The target is a PilZ domain-containing protein from Planctomycetia, and the sequence used here may be just one domain of it. Our binder is a nanobody.

Target sequence: MLESDYLARFRQLTRSVSWGIELPSSWKNYFQEKGPSPSYPGDGRMHPRIRLRTHGVVFFDNPLPSVPRSSRPMGVYTKDFSRQGCGFLINEQLFPEEEIRLVLPSFWTRLTVVRARRITSHCYEIGATLNQRFDPEERAFQPCAVHGPSSLPSSAASTASV

Starting nanobody: QVQLQESGGGLVQAGDSLRLSCTTSGSLLSGNGRGWFRQAPGEEREFGASILVFDNTYYADSVKGRFTISRDNAKNTVYLQMNSLKAEDTAVYYCAADELGFEISEEDYEYWGQGTQVTVSS

Modelled complex:
Amino acid sequence: MLESDYLARFRQLTRSVSWGIELPSSWKNYFQEKGPSPSYPGDGRMHPRIRLRTHGVVFFDNPLPSVPRSSRPMGVYTKDFSRQGCGFLINEQLFPEEEIRLVLPSFWTRLTVVRARRITSHCYEIGATLNQRFDPEERAFQPCAVHGPSSLPSSAASTASV
Amino acid sequence: QVQLQESGGGLVQAGDSLRLSCTTSGSLLSGNGRGWFRQAPGEEREFGASILVFDNTYYADSVKGRFTISRDNAKNTVYLQMNSLKAEDTAVYYCAADELGFEISEEDYEYWGQGTQVTVSS
């Protein structure tokens, strides 16, 4: 997949997802903020994170069994990155150990949530471990597999005679 | 194999402008990290400027407002526009690349050019 095709596909995706992220009114020019971010205690960082602000999209490929998740993707605002992890903002609480796919304008990643903090009623700050980074490819946009009750064998629907 | 080639160095007068270029060849994607570092005689190499993922740019305090990093992905080329040059800017300028695009520290850049000399006379 060419980088230009991937970016066009990403922009199309951003127009089809829900956002609803409400930043604090005191956070002016969020997308222009630059420089190193502070380390968080206990996150295991070997390298400081750098503020890298853009729009992204999260897919919930592997939801936790006790946490209902829609198969639909959601918009996010990235916060910062390092070799080991990233931070982002989302309008939904996430929980430690959730595994998610984060799609960005020039690459995509698999993450494990480490922490979440509520910033406003419609903004949660998420810290995550960067498990793997991928170059532009069609797989980045693959819809989530169906999970939970709708993914059960269709024994009640397709095999009702048994 | 990735190779970086700097060009555009030379001798200029204080207050002049100069534009450095760095062309990348090989399998490295154009959207990843690129940086300019510099080393004055008898000093350690220091960070100058970087352009990271999402075209986020970073500058050392000593060059902020005078230097501008940019890139042309179609040409696999990164540029450093250096304005209002000072004698303190005299150094060998190195282009560097980072496959992840998240780092500004010298130790995290995997690929390096040979360097180009910039000399600013007062």
């Amino acid at each position: 997949m060419l980088e230009s095709d991937y970016l066009a596909r990403f922009r199309q995706l951003t127009r089809s997802v829900s956002w609803g992220i409400e930043l604090p009114s005191s956070w002016k020019n969020y997308f222009q903020e630059k420089g190193p971010s502070p380390s968080y205690p206990g996150d295991g960082r070997m390298h400081p994170r750098i503020r890298l602000r853009t729009h992204g999209v999260v897919f919930f490929d592997n939801p936790l069994p006790s946490v209902p998740r829609s198969s639909r993707p959601m918009g996010v605002y990235t916060k910062d990155f390092s070799r080991q992890g990233c931070g982002f903002l989302i309008n939904e609480q996430l929980f430690p150990e959730e595994e998610i796919r984060l799609v960005l304008p020039s690459f995509w990643t698999r993450l494990t949530v480490v922490r979440a903090r509520r910033i406003t009623s419609h903004c949660y700050e998420i810290g995550a471990t960067l498990n793997q980074r991928f170059d532009p490819e069609e797989r980045a946009f693959q819809p989530c597999a169906v999970h939970g009750p709708s993914s059960l064998p269709s024994s009640a629907a397709s095999t009702a005679s048994v | 194999q990735v190779q970086l080639q700097e060009s555009g160095g030379g001798l200029v007068q204080a207050g002049d402008s100069l534009r450095l270029s760095c062309t990348t060849s090989g399998s490295l994607l154009s959207g990843n990290g690129r940086g300019w570092f510099r080393q004055a005689p008898g000093e350690e190499r220091e960070f100058g400027a970087s352009i990271l993922v999402f075209d986020n740019t970073y500058y050392a305090d000593s060059v902020k407002g005078r230097f501008t990093i940019s890139r042309d992905n179609a040409k696999n080329t990164v540029y450093l526009q250096m304005n209002s040059l000072k004698a303190e800017d005299t150094a060998v300028y190195y282009c560097a690349a980072d496959e992840l695009g998240f780092e500004i520290s010298e130790e995290d850049y995997e690929y390096w050019g040979q360097g180009t000399q910039v000399t600013v006379s007062s």

The site centres on a hydrophobic patch that includes target L52, F81, F107 and L130, with charged residues such as E3, K34, R83 and D135 around it. The nanobody approaches with all three CDR loops. Numbering runs sequentially along each chain and follows no antibody scheme.

Every structure we discuss is a model, and every gain or loss in binding is a computed judgment of that model, with nothing measured. Each design modifies the running best, which at first is the starting nanobody.

## Design 1: G101L

Put simply, G101L is predicted to make this binder stick to the target far less tightly. The original glycine, in CDR3, only grazes target L52. With leucine there, the complex cannot be modelled reliably, so we have no new contacts to read. Perhaps the loop needs glycine's flexibility, or has no room for a side chain.

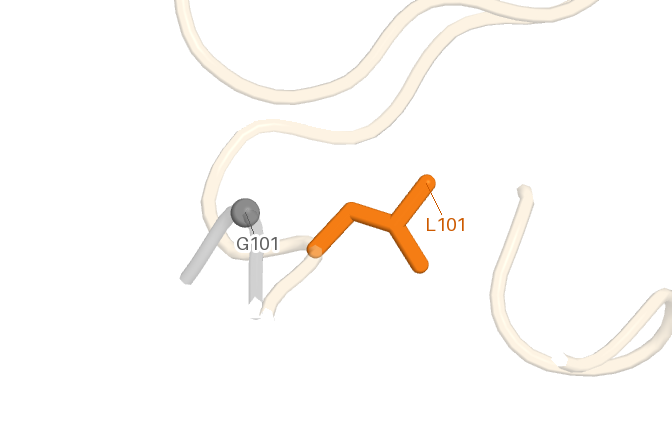
G101L, with no target residue near enough to draw; in these close-ups the old side chain is gray, the new one orange and target residues blue. Here and below, any dashes link polar atoms that lie close in one sampled model; the description keeps to bonds found in a majority of the models.

## Design 2: T57L

In silico, the T57L variant's affinity is about on par with the running best, which we keep. This CDR2 threonine hydrogen-bonds to target K34 through both its side chain and its backbone. Leucine retains only the backbone bond, which suggests the hydroxyl contributes little.

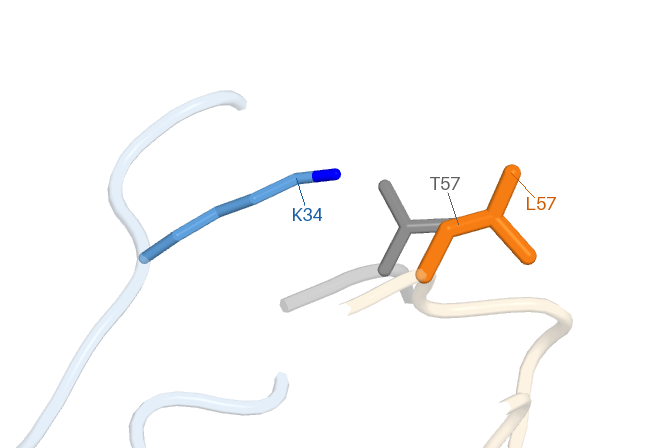
T57L beside target K34.

## Design 3: F54E/T57Q/F102M

F54E/T57Q/F102M likely makes the nanobody a looser binder than the running best. Binder F54, in CDR2, nestles among target L52, T54, F81, L104, P105 and F107, while F102, in CDR3, lies against target L52, F81, S82, F107 and L130. The variant has no dependable placement. Burying a charge where F54 sat is a plausible cost, but we cannot separate the three substitutions.

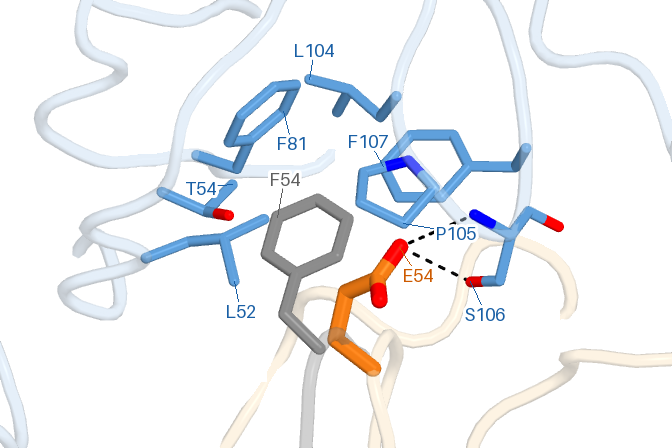
F54E with target L52, T54, F81, L104, P105, S106 and F107.

## Design 4: L29F/F54D/F102Y

With L29F/F54D/F102Y in place, predicted binding falls sharply. Binder L29, which rests against target D135, becomes bulkier, F54 becomes an acid, and F102 gains a hydroxyl. No trustworthy complex emerges. Polar groups may be unwelcome on the hydrophobic patch, though no single substitution can be blamed.

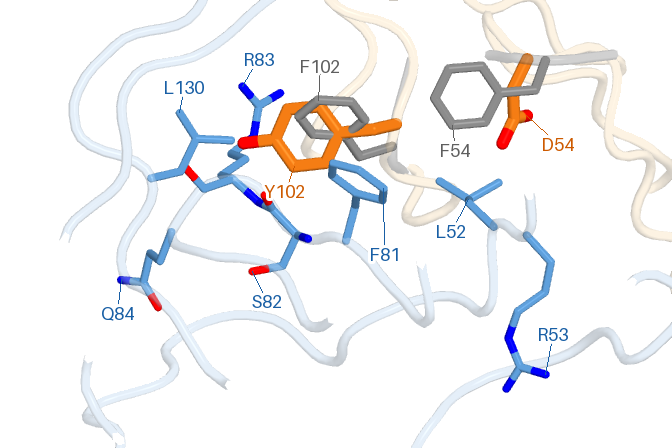
F54D and F102Y, overlaid on the earlier design's pose, near target L52, F81, S82, R83 and L130.

## Design 5: L29P/L52F/Y58P

Introduced into the running best, L29P/L52F/Y58P produces a large predicted loss in binding. The binder's L52 normally meets the target's own L52. Binder Y58 lies along target K34, G35, I50 and L52 and hydrogen-bonds to the backbone of R51. The variant's position is too uncertain to interpret, but losing that tyrosine and constraining two loops with proline could both hurt.

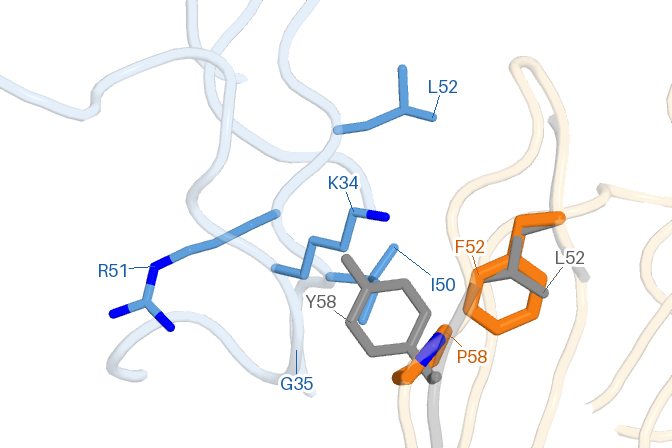
Y58P and L52F in the binder, with target K34, G35, I50, R51 and L52.

## Design 6: F102W

Put simply, F102W is expected to make this binder hold the target much less tightly. Here position 102 changes alone, and its fit against target F81, F107 and L130 gives way to an unresolved binding mode. Tryptophan is still aromatic and largely hydrophobic, so we might infer that its larger ring does not fit.

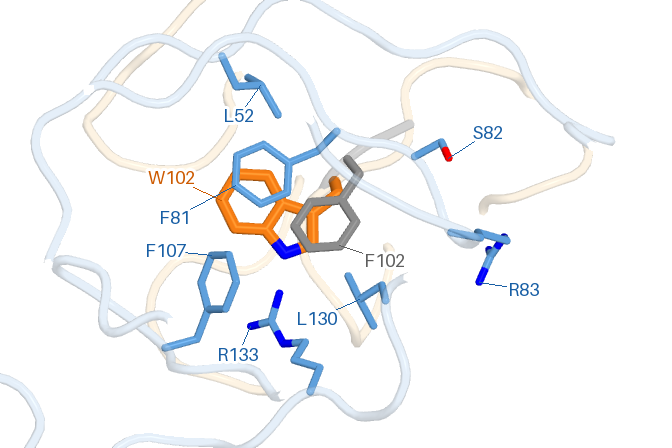
F102W, overlaid on the earlier design's pose, among target L52, F81, S82, R83, F107, L130 and R133.

## Design 7: S30R

In silico, the S30R variant's affinity improves over the running best. The CDR1 serine offers only a hydrogen bond to target E3. Arginine forms a salt bridge with E3 and rests against both E3 and D135, while its backbone hydrogen-bonds to target R133 and D135. A long, positive side chain seems well suited to this acidic edge. We carry S30R forward.

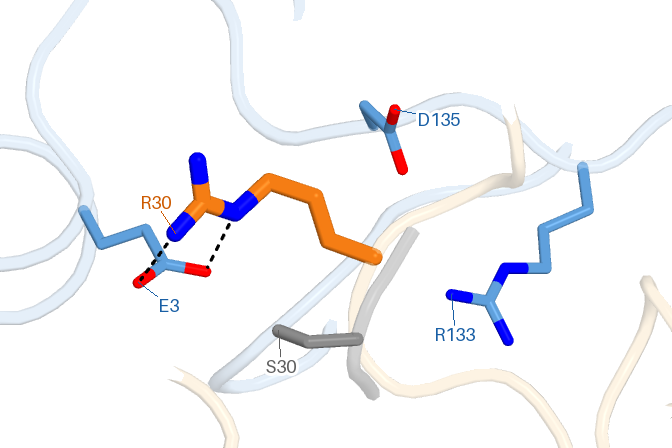
S30R with target E3, R133 and D135, the old binder overlaid on the new pose.

## Design 8: R30E/Y58A/E107Y

R30E/Y58A/E107Y likely makes the nanobody a far looser binder than the running best, and it cannot be placed with any assurance. Position 30 now brings a negative charge toward target E3 and D135, and alanine removes the ring that covers target K34, G35 and I50. Binder E107 has no lasting target contact to lose. The first two changes are the natural suspects, but neither is isolated.

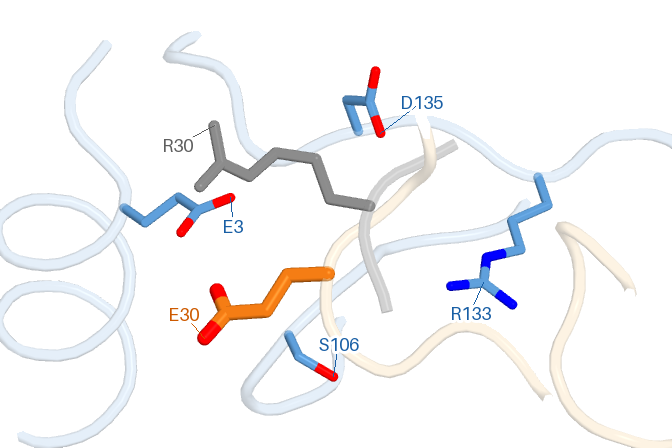
R30E with target E3, S106, R133 and D135.

## Design 9: N56Y

With N56Y in place, computed binding stays roughly level. Like the asparagine, this CDR2 tyrosine touches target L52, and it adds a hydrogen bond to the backbone of target R53. Meanwhile, binder T57 loses its backbone bond to target K34. The gain and loss may cancel, and we keep the asparagine.

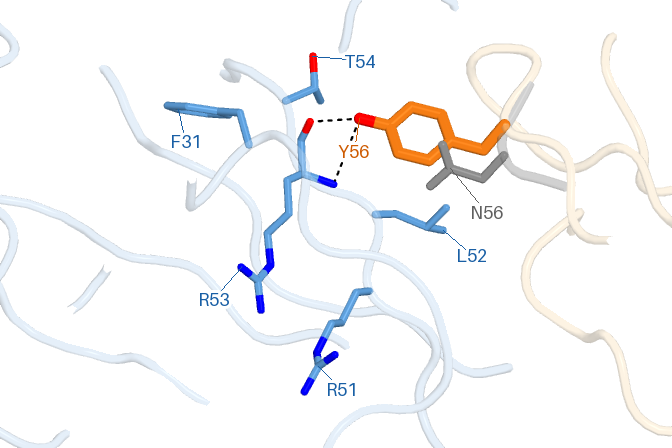
N56Y with target F31, R51, L52, R53 and T54.

## Design 10: L52H/F102M/D108N

Introduced into the running best, L52H/F102M/D108N produces a steep loss in modelled binding. It puts a polar ring opposite target L52, removes the aromatic ring from position 102, and neutralizes the aspartate that pairs with target R83. Any of these could matter, and without a credible complex we cannot say which.

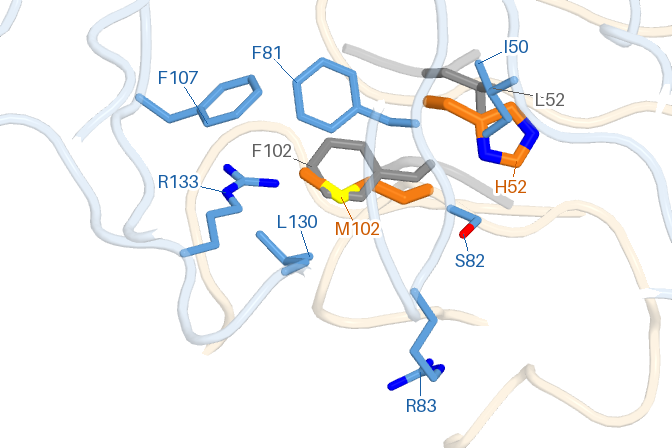
F102M and L52H with target I50, F81, S82, R83, F107, L130 and R133.

## Design 11: G31V

Put simply, G31V is predicted to make this binder stick less tightly. The CDR1 glycine just brushes target R133, and valine finds no stable contact. Binder R30 and L100 both lose their backbone hydrogen bonds to R133, and L100 no longer rests against it. A branched, nonpolar side chain here may disturb how both loops meet that arginine.

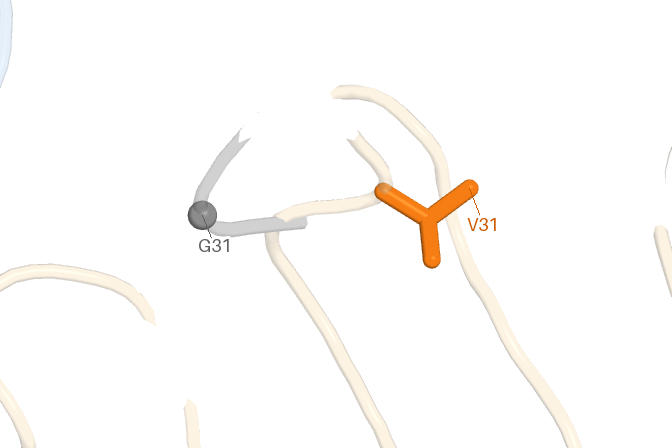
G31V, the old binder overlaid on the new pose, with no target residue near enough to draw.

## Design 12: L100I

In silico, the L100I variant's affinity declines markedly relative to the running best. The CDR3 leucine leans on target R83 and R133, with a backbone hydrogen bond to R133. Isoleucine yields no convincing complex. The two are isomers, so shape is the likely issue: branching next to the backbone may strain or crowd the loop.

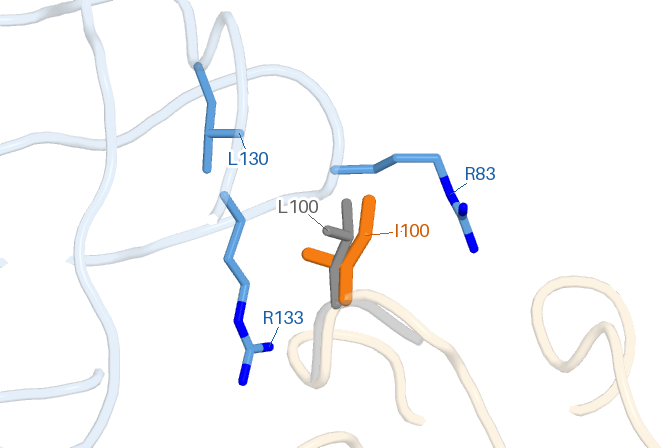
L100I with target R83, L130 and R133.

## Design 13: Y58R

Y58R likely makes the nanobody a looser binder than the running best. The tyrosine covers target K34, G35 and I50 and hydrogen-bonds to the backbones of G35 and R51, whereas arginine merely skims I50. Binder I104 picks up target P48, but T57 loses its backbone bond to K34 and D108 sits less snugly against target R83. This surface seems to prefer a flat ring to a flexible, charged chain.

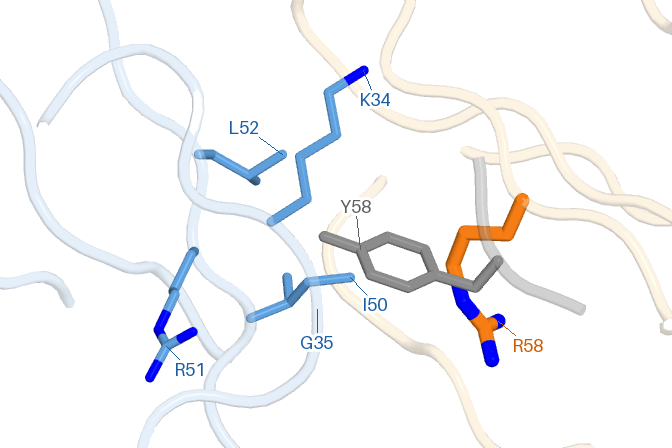
Y58R with target K34, G35, I50, R51 and L52.

## Design 14: G101L

With G101L in place, now alongside R30, predicted binding again falls sharply. The glycine lightly touches target L52 and R133, and leucine once more leaves the binder's position undetermined. These faint contacts do not explain the loss, so loop shape or crowding remains our best guess.

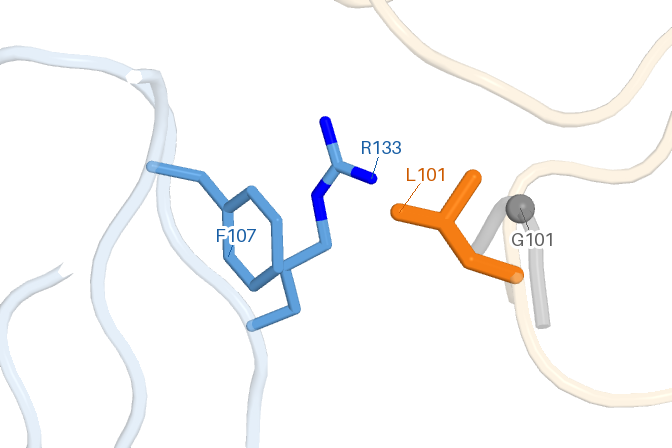
G101L, overlaid on the earlier design's pose, near target F107 and R133.

## Design 15: S105Y

Introduced into the running best, S105Y produces a large predicted gain in binding. The CDR3 serine has no persistent contact, while tyrosine reaches target H47 and P48. Elsewhere, binder R30 gains a salt bridge to target D135 and a hydrogen bond to the backbone of P136, though D108 loses its close fit against target R83. The longer side chain probably helps by covering unused surface. This becomes the running best.

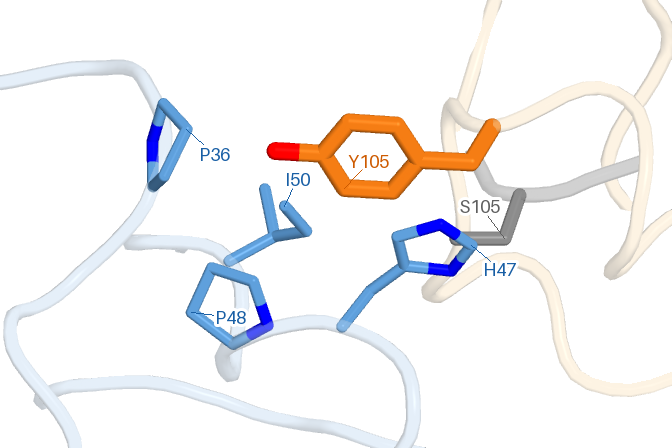
S105Y with target P36, H47, P48 and I50.

## Design 16: G31N/L100M/Y105R

Put simply, G31N/L100M/Y105R is predicted to make this binder stick more tightly. Where glycine hardly reached the target, N31 hydrogen-bonds to target E3 and the backbone of S106, and its own backbone bonds to R133. Binder M100 keeps leucine's hold on R133 and trades target R83 for L130. Binder R105 gives up target H47, stays against P48, and hydrogen-bonds to the backbone of M46.

Elsewhere, framework N73 now bonds to target E3 and binder L29 gains contact with D135, while binder E103 loses its bond to the backbone of target R83. We carry all three substitutions forward, without being able to credit any one.

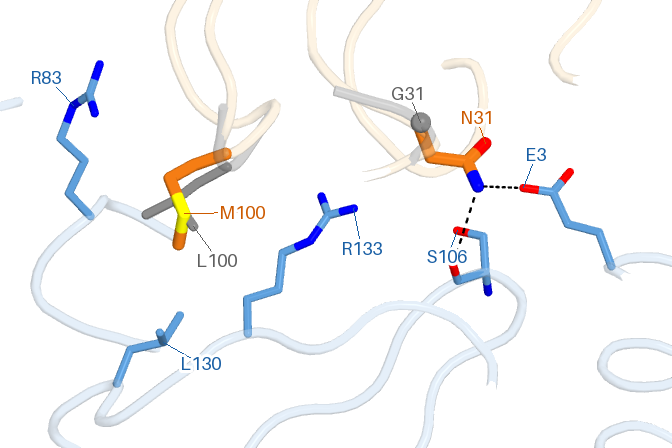
L100M and G31N with target E3, R83, S106, L130 and R133.

## Design 17: L29G

In silico, the L29G variant's affinity drops far below the running best. The CDR1 leucine rests against target R133 and D135, and glycine holds neither. Binder R30 also loses its fit against D135, and N73 lets go of target E3. Binder Y58 regains target I50 and R51, evidently too little to compensate. Leucine probably braces CDR1 as well as touching the target.

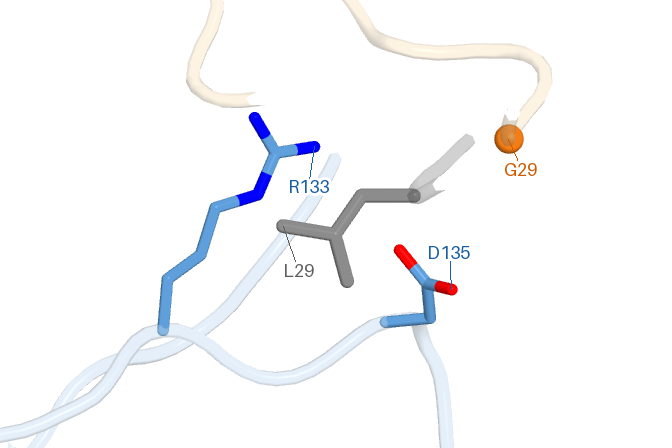
L29G with target R133 and D135.

## Design 18: E103S

E103S likely makes the nanobody a looser binder than the running best. The CDR3 glutamate hydrogen-bonds to target H47 and forms a salt bridge with R83, and serine engages neither. Binder R30 gains a salt bridge to target E3, and binder L52 and Y58 meet I50, but N73 loses E3 and I104 loses target P36. Both length and negative charge seem useful here, so we keep the glutamate.

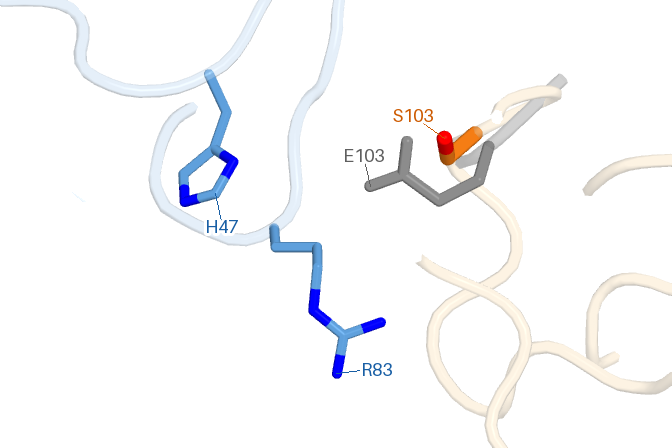
E103S with target H47 and R83.

## What the predictions favor

The best design overall is design 16, which differs from the start by S30R/G31N/L100M/S105R. Its predicted binding is far stronger than the starting nanobody's, and its interface is modelled with confidence.

Final nanobody: QVQLQESGGGLVQAGDSLRLSCTTSGSLLRNNGRGWFRQAPGEEREFGASILVFDNTYYADSVKGRFTISRDNAKNTVYLQMNSLKAEDTAVYYCAADEMGFEIREEDYEYWGQGTQVTVSS

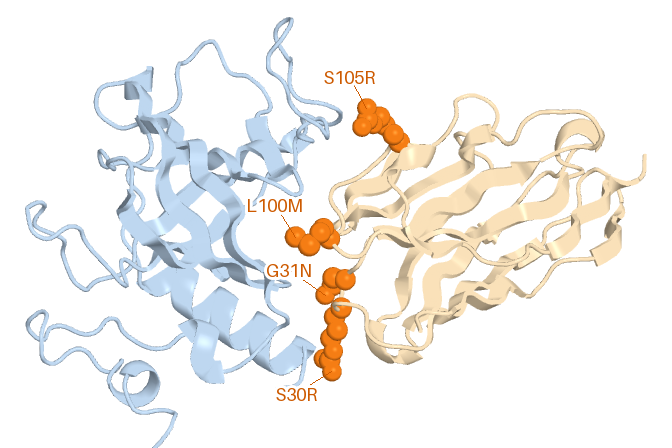
The whole final complex, with the target pale blue, the binder pale orange, and side chains that differ from the start as orange spheres.

At the centre, the predictions favor binder F54 and F102 against the hydrophobic patch around target F81 and F107, with Y58 over target K34 and G35. The case for F54 rests on its contacts, since it never changes alone.

Toward target E3, R133 and D135, they favor leucine at binder position 29, arginine at 30 and, as part of a combined change, asparagine at 31. In CDR3, they favor leucine or methionine at 100, glycine at 101, glutamate at 103 facing target H47 and R83, and a long side chain at 105, tyrosine or arginine, reaching target P48. Binder D98 and E110 also pair with R83 in the final model, while positions 56 and 57 appear more forgiving.

The predictions argue against branching next to the backbone at 31 or 100, extra bulk at 101 or 102, arginine at 58, and shortening 29 or 103. More tentatively, they disfavor acids at 30 or 54. They point to a binder that keeps its close-fitting aromatic centre and extends complementary side chains around the rim.